# Minibinder mutations at the surface of a universal stress protein

Target, a universal stress protein: MFNQILVAIDGSKISERAFHLALEEARIWKAKIHVLYVVETGLFSSLPMDNTWEIMYSMLEKEGKEALDSAIREAQEKSVDIETHIKSGHAGNEILKVSKELGVDLVVVGSHGRSEVDRLLLGSVSSFVVTNSTVTVMVVRP

Starting design, a 71-residue minibinder: MSKEEKKEMARRVLKALLALIEDPEIRESLKKVIENLTVDTLRKFVERYKDSPKMEHTIYLIFKQTLKEMQ

The two are predicted to dock like this:
Amino acid sequence: MFNQILVAIDGSKISERAFHLALEEARIWKAKIHVLYVVETGLFSSLPMDNTWEIMYSMLEKEGKEALDSAIREAQEKSVDIETHIKSGHAGNEILKVSKELGVDLVVVGSHGRSEVDRLLLGSVSSFVVTNSTVTVMVVRP
Amino acid sequence: MSKEEKKEMARRVLKALLALIEDPEIRESLKKVIENLTVDTLRKFVERYKDSPKMEHTIYLIFKQTLKEMQ
């Protein structure tokens, strides 16, 4: 049913669950999995632009690379074709942009970010993606 | 980088993060870490807020990476 799957991760438990479900779908369908980490830069817009800003950005980039390396190892263990992507900006926008650029047929996201209320149906990123995606979206609940 | 240079970089990052934190309990705890910055004091702070809904995820990741850089 699916040939190319995009999953977005952010280091949270829900995004890790989203990755594992997407990886299992990719294994079942013999699909390629694309794993995307977005460094959200909006947090920094209220801070002075200086050397400290660049240091913090680099720290987030390192966290993202570590998460993507872990995803590569897990996919290799299951013999699933994987490609990883790191982007910066607004997470919802970047997810949609990458999904279109790659021509994926499934987008997988967690229902909430790490600091959002678990009982709500959708957090800000998942709501944005569901609303604006032109391809099938799987929203993974806690 | 020397141990002292890593500590100074970490202190600068922690002070910047203090500007982003609104919760008064977290702010006070972070101020104490900045005043007596060691690997141990930062590690205890990071462990306290692991998986905490009170800590914004992106901010937590910067704390976590700052600890890694000090070690």

The site centers on a target helix bearing hydrophobic Ile55, Met56, Met59 and Leu60, followed by charged Lys62, Glu63 and Glu66. Neighboring target loops supply Leu43, Phe44 and Leu47, the stretch from Asp10 to Ser12, and Arg114. The binder meets this surface mainly through helices 1 and 4.

All structures and binding effects here are computed predictions, with no experimental measurement behind them. Each trial mutates the running best and is compared with it.

## Trial 1: Ile62Leu

Binder Ile62, in helix 4, rests against target Phe44, Met56 and Leu60. Leucine leaves predicted affinity essentially unchanged. It keeps those partners and adds target Met59, while binder Leu61 loses target Leu60. Either hydrophobic isomer seems to fit, and isoleucine stays.

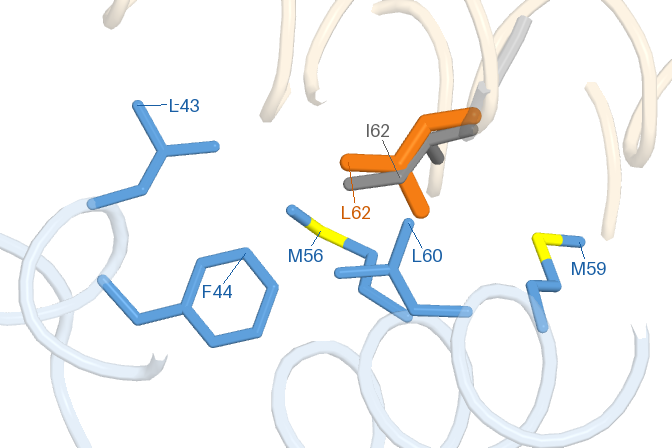
Ile62Leu beside target Leu43, Phe44, Met56, Met59 and Leu60, with the old side chain gray, the new one orange and target residues blue. Only one of the repeated predictions is pictured each time, with dashes for its possible hydrogen bonds; the text follows the consensus of the predictions, so the two can differ.

## Trial 2: Ser52Lys, Leu61Ala and Thr66Lys

Binder loop residue Ser52 has no lasting target contact. In helix 4, Leu61 lies on target Leu60 and Glu63, and Thr66 grazes target Met59. The calculation strongly disfavors the combination and finds no reliable binding arrangement. Removing leucine's packing or placing a charge beside methionine could be responsible, but neither is tested alone.

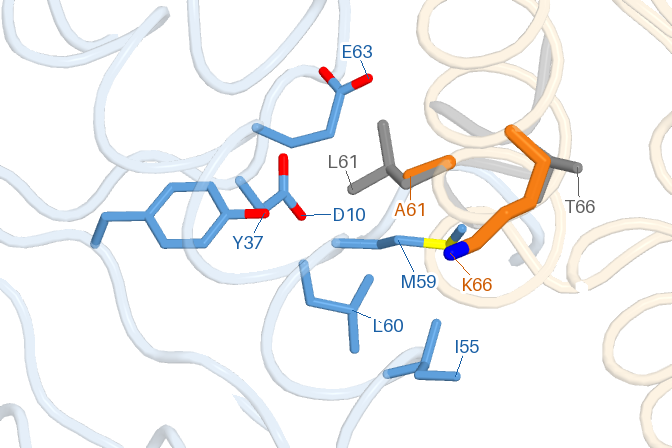
Leu61Ala and Thr66Lys overlaid on the earlier design's pose, near target Met59, Leu60 and Glu63.

## Trial 3: Lys50Ile, Asp51Gly and Met55Trp

Of these binder loop residues, only Asp51 consistently touches the target, at Lys13. The result is a predicted loss. None of the replacements holds a contact, so losing the Lys13 interaction or loosening the loop with glycine may contribute.

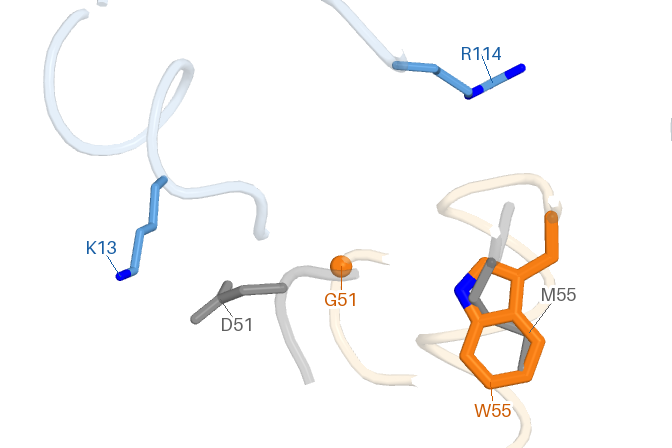
Asp51Gly and Met55Trp with target Lys13 and Arg114.

## Trial 4: Asp51Trp

Binder Asp51, which leans on target Lys13, now changes alone. The predicted effect is neutral. Tryptophan also lies against the lysine, suggesting that a negative charge is dispensable here. Aspartate is retained.

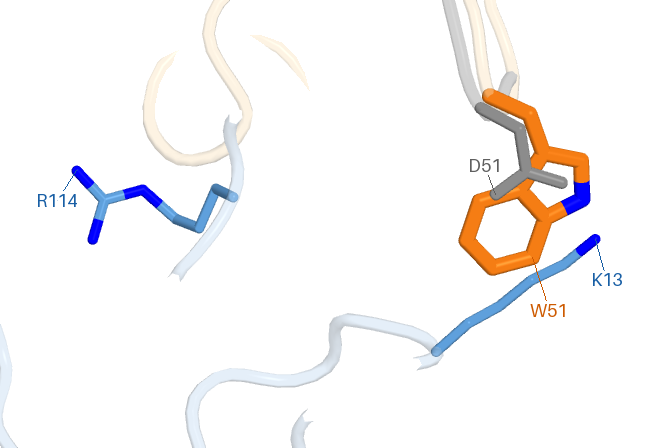
Asp51Trp near target Lys13 and Arg114.

## Trial 5: Tyr49Phe

Binder Tyr49, in helix 3, makes no persistent target contact. Removing its hydroxyl barely moves predicted affinity. Phenylalanine also stays clear of the target, and binder Lys64 loses its packing against target Glu63 at no evident cost. Tyrosine stays.

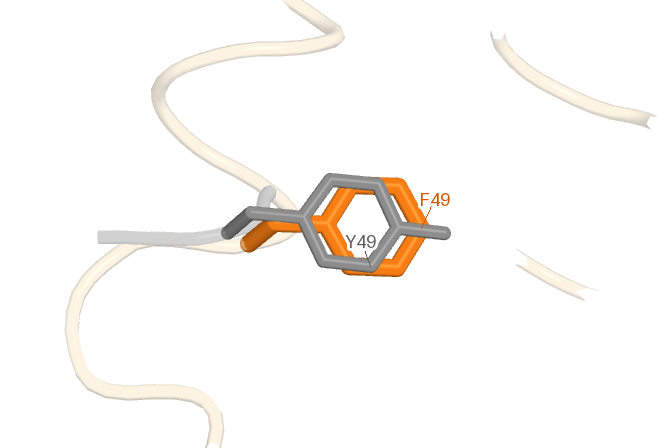
Tyr49Phe, with no target residue close enough to draw.

## Trial 6: Lys64Arg

Binder Lys64, in helix 4, lies against target Glu63 and forms a salt bridge with it. With arginine, predicted affinity increases. The salt bridge persists without the packing, perhaps because the broad guanidinium group pairs with the carboxylate in a better geometry. This variant becomes the running best.

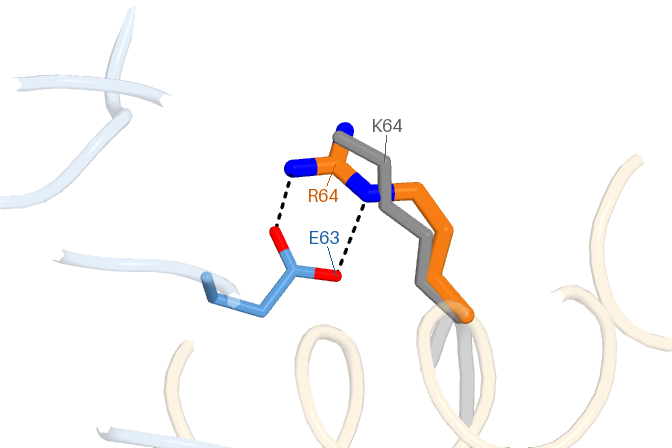
Lys64Arg with target Glu63.

## Trial 7: Arg12Phe, Val13Leu and Lys68Asn

In binder helix 1, Arg12 hydrogen-bonds to target Thr52, and Val13 sits on target Ile55, Met56 and Met59. In helix 4, Lys68 forms salt bridges with target Glu63 and Glu66. A large predicted loss follows, with no dependable placement of the binder. Lost polar interactions and crowding at position 13 are both plausible causes.

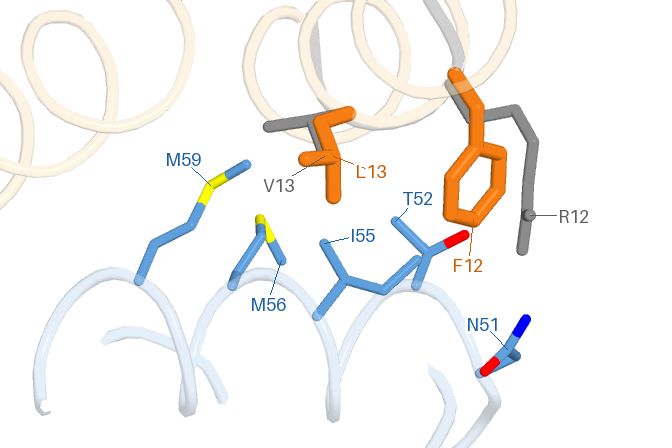
Val13Leu and Arg12Phe superimposed on the earlier design's pose, near target Thr52, Ile55, Met56 and Met59.

## Trial 8: Leu61His

Binder Leu61 contacts target Leu60 and Glu63. The predicted effect of histidine is strongly negative. It instead touches target Gly11 and hydrogen-bonds to the backbone of target Asp10, while binder His57 loses its own bond to that backbone. Binder Leu20 and Gln65 also lose target Leu43 and Lys62, respectively. The polar ring apparently gives up useful packing and competes with a neighbor.

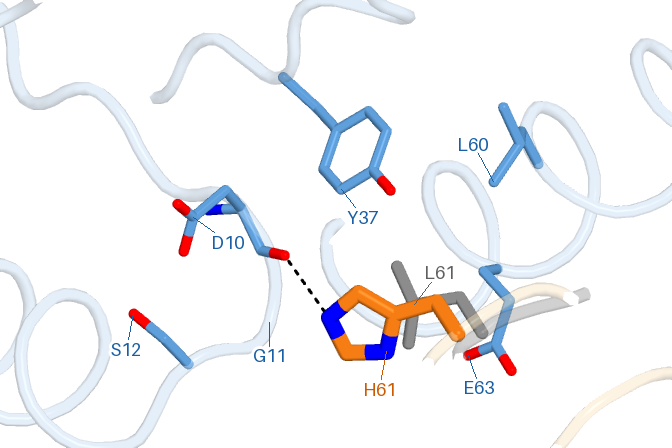
Leu61His among target Asp10, Gly11, Leu60 and Glu63.

## Trial 9: Leu17Met

Binder Leu17, in helix 1, presses on target Met56. Methionine is disfavored by the calculation. It still reaches Met56, while binder Leu20 gains target Phe44 and binder Leu61 loses target Leu60. These shifts offer no clear explanation, though branched leucine may fit more snugly than a flexible chain.

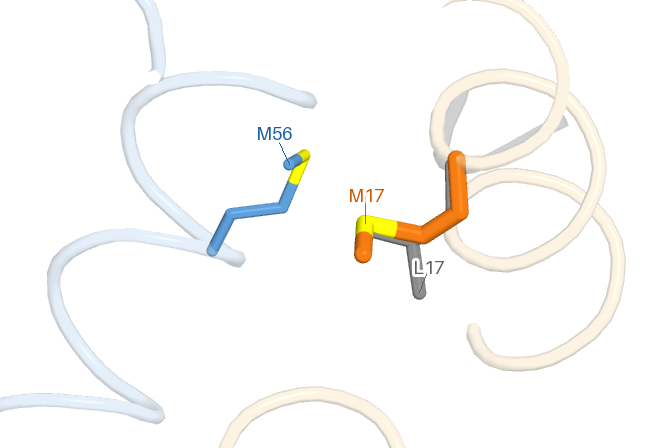
Leu17Met with target Met56.

## Trial 10: Thr66Val

Binder Thr66 only brushes target Met59. Valine brings neither a predicted gain nor a loss. It makes fuller contact with the methionine, but that alone appears insufficient, and threonine remains.

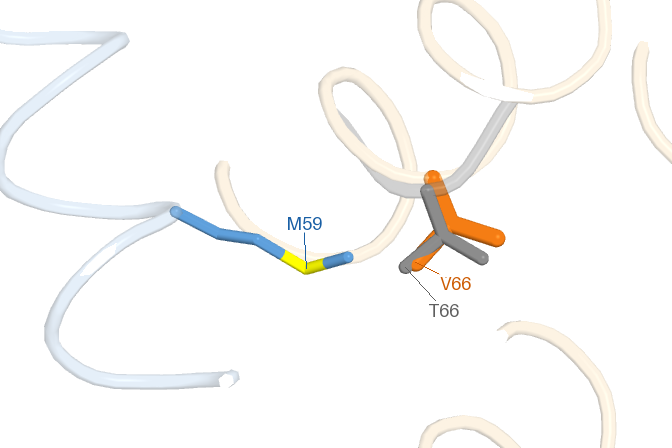
Thr66Val with target Met59.

## Trial 11: Glu56Arg

Binder loop residue Glu56 lightly touches target Leu43. Predicted affinity holds steady when its charge is reversed. Arginine only skims target Leu43, Arg114 and Ser115, probably too lightly to matter, so glutamate stays.

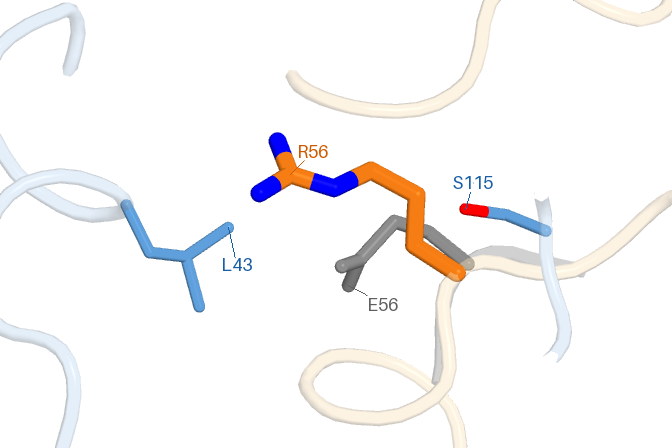
Glu56Arg near target Leu43 and Ser115.

## Trial 12: Arg12Glu

Binder Arg12 hydrogen-bonds to target Thr52. The calculation is indifferent to the swap. Glutamate keeps only a glancing contact with Thr52, suggesting that the bond contributes little. Arginine is retained.

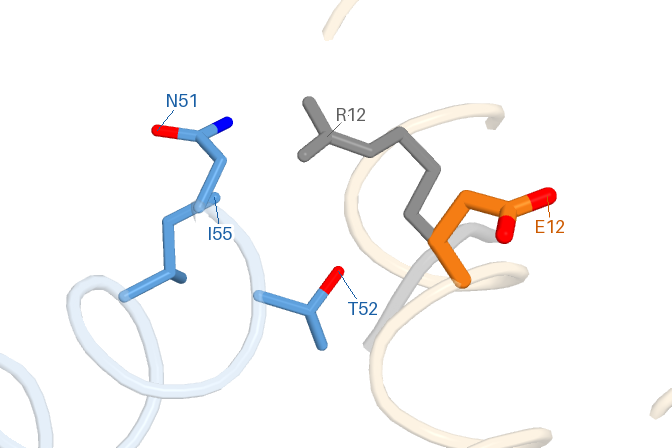
Arg12Glu near target Asn51, Thr52 and Ile55.

## Trial 13: Ser29Asp

Binder Ser29, in helix 2, has no regular target partner. Aspartate has no appreciable predicted effect, likely because it too lies outside the interface. The running best is unchanged.

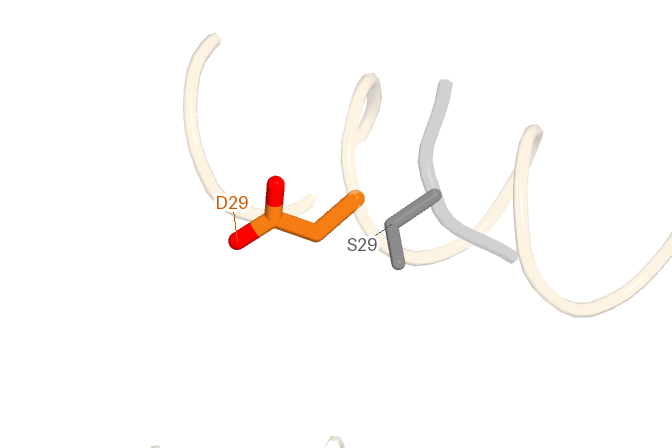
Ser29Asp, with no target residue within drawing range.

## Trial 14: Leu17Arg

Binder Leu17, the partner of target Met56, becomes arginine. Predicted affinity decreases sharply, and the modelled complex becomes uncertain. Burying a charge in this hydrophobic patch is probably costly. With the methionine result, this suggests that both shape and nonpolar character matter here.

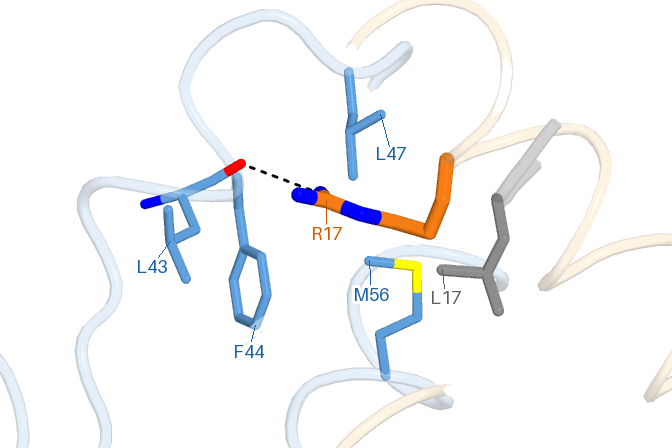
Leu17Arg near target Leu43, Phe44, Leu47 and Met56.

## Trial 15: Lys50Glu, Ile59Phe and Thr66Ala

Binder Lys50 has no stable target contact, Ile59 in helix 4 rests on target Leu43, and Thr66 grazes target Met59. Together the mutations give a predicted gain and form the new running best. Phe59 keeps the Leu43 contact, Ala66 settles against Met59, and Glu50 remains unengaged, while binder Leu20 loses target Leu43. A broader hydrophobic face, a closer helix approach or the altered loop charge might help, but no single mutation can take the credit.

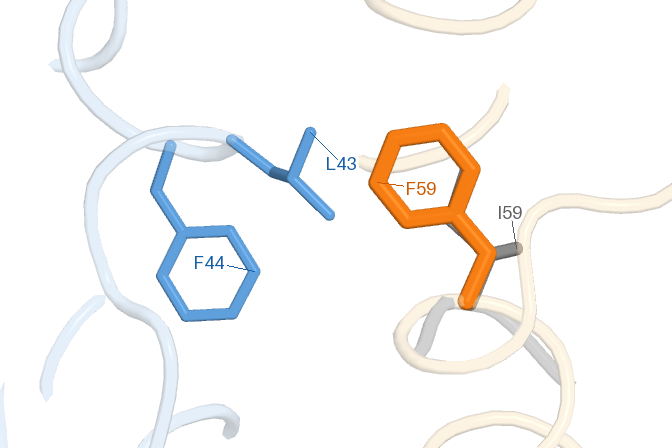
Ile59Phe with target Leu43 and Phe44.

## Trial 16: Glu50Tyr, Pro53Gly and Glu69Asp

In the binder loop, Glu50 has no lasting partner and Pro53 skims target Arg114 and Ser115. Glu69, in helix 4, forms a salt bridge with target Lys62. The predicted effect is negative. Tyr50 lies against Arg114 and hydrogen-bonds to it, but Gly53 makes no contact, Asp69 merely brushes target Met59, and binder Ala66 loses Met59. The missing salt bridge or a more flexible loop may outweigh the new bond.

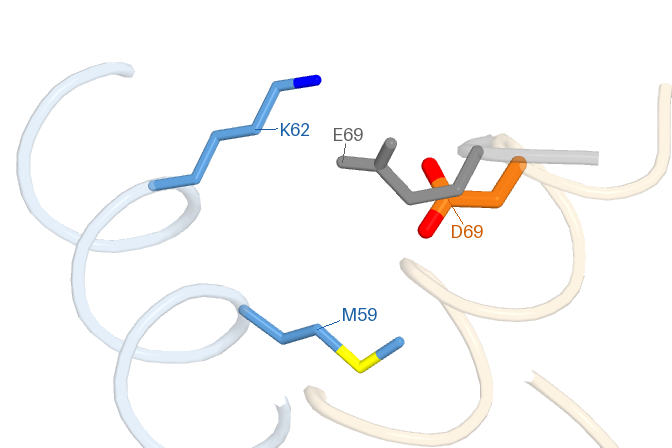
Glu69Asp with target Met59 and Lys62.

## Trial 17: Val13Leu, Pro53Thr and Met55Tyr

Binder Val13 nestles against target Ile55, Met56 and Met59. Binder Pro53 lightly touches target Arg114 and Ser115, and binder Met55 has no consistent contact. This set is strongly disfavored by the calculation, which cannot place the binder reliably. Val13Leu also featured in the large predicted loss of trial 7, so crowding there is a reasonable suspicion, though never isolated.

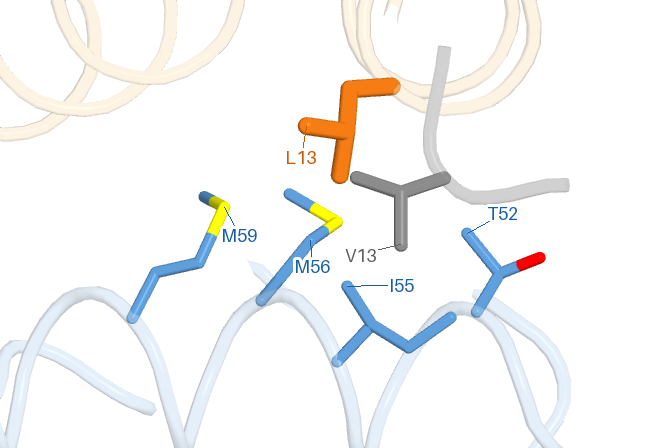
Val13Leu near target Thr52, Ile55, Met56 and Met59.

## Trial 18: His57Asn

Binder His57, at the start of helix 4, hydrogen-bonds to the backbone of target Asp10 and contacts target Asp10, Ser12 and Arg114. Asparagine is favored by the calculation and is carried forward. It preserves the backbone bond and the Arg114 contact. The backbones of binder Glu50 and Met55 now hydrogen-bond to Arg114, and binder Glu56 bonds to target Ser115. The smaller amide probably lets the binder loop draw closer.

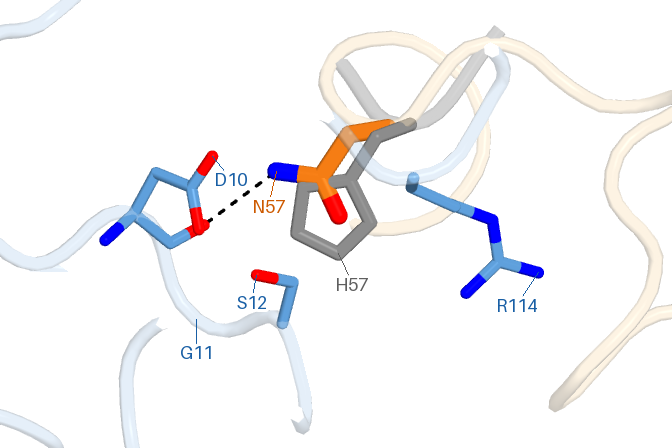
His57Asn among target Asp10, Gly11, Ser12 and Arg114.

## Trial 19: Glu50Ala, Arg64Glu and Gln65Ile

Binder Glu50 bonds through its backbone to target Arg114, Arg64 pairs with target Glu63, and Gln65 lies across target Met59, Lys62 and Glu63. The predicted loss is large. Ala50 only grazes Arg114, Glu64 loses target contact, and Ile65 trades Lys62 for target Leu60. Binder Asn57 gains a bond to Arg114 and Ile62 reaches target Phe44, but binder Val13, Leu20 and Tyr49 lose interactions. Repulsion between Glu64 and target Glu63 is a likely contributor, although the mutations are not separated.

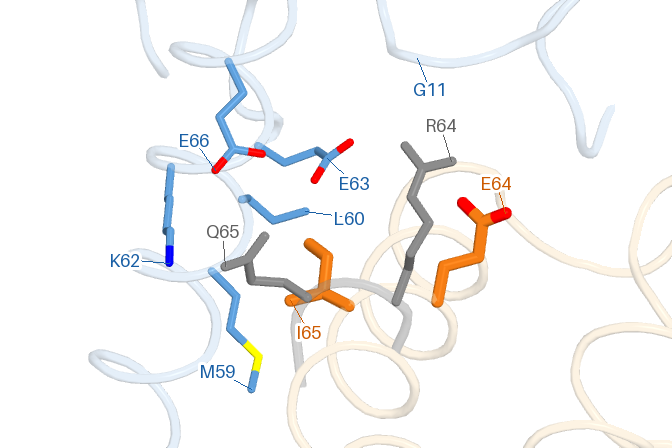
Gln65Ile and Arg64Glu near target Met59, Leu60, Lys62, Glu63 and Glu66.

## The final design and the target's preferences

The overall best comes from trial 18 and carries Lys50Glu, His57Asn, Ile59Phe, Lys64Arg and Thr66Ala. It shows a large predicted gain over the start, with a confidently modelled interface.

Final sequence: MSKEEKKEMARRVLKALLALIEDPEIRESLKKVIENLTVDTLRKFVERYEDSPKMENTFYLIFRQALKEMQ

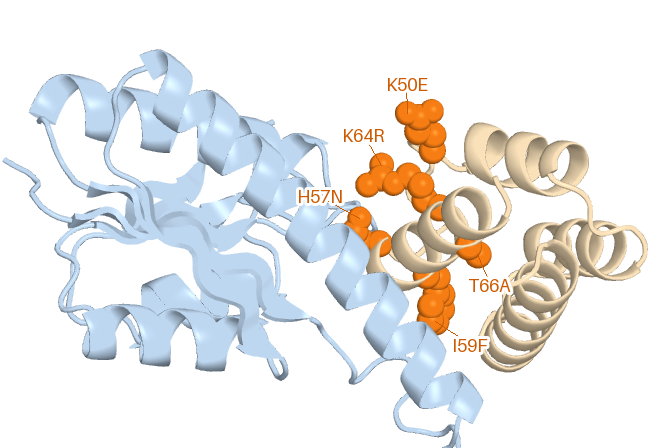
The final complex, with the target pale blue, the binder pale orange and side chains that differ from the start as orange spheres.

The predictions favor close-fitting nonpolar side chains over the target's hydrophobic patch: binder Val13 and Leu17 at target Met56, Leu61 and either isoleucine or leucine at 62 against target Leu60. Binder Phe59 on target Leu43 and Ala66 on target Met59 are supported only jointly, along with Glu50.

Around this patch, they favor complementary charges: binder Arg64 and Lys68 facing target Glu63 and Glu66, and binder Glu69 reaching target Lys62, with only Arg64 tested alone. At binder position 57, they favor a compact amide that bonds to the backbone of target Asp10 and appears to leave room for the binder loop to engage target Arg114.

Binder positions 12, 29, 49, 51 and 56 tolerate the single substitutions tried. The predictions argue against methionine or arginine at 17 and histidine at 61 and, less certainly, against enlarging Val13, shortening Glu69 or placing an acid opposite target Glu63.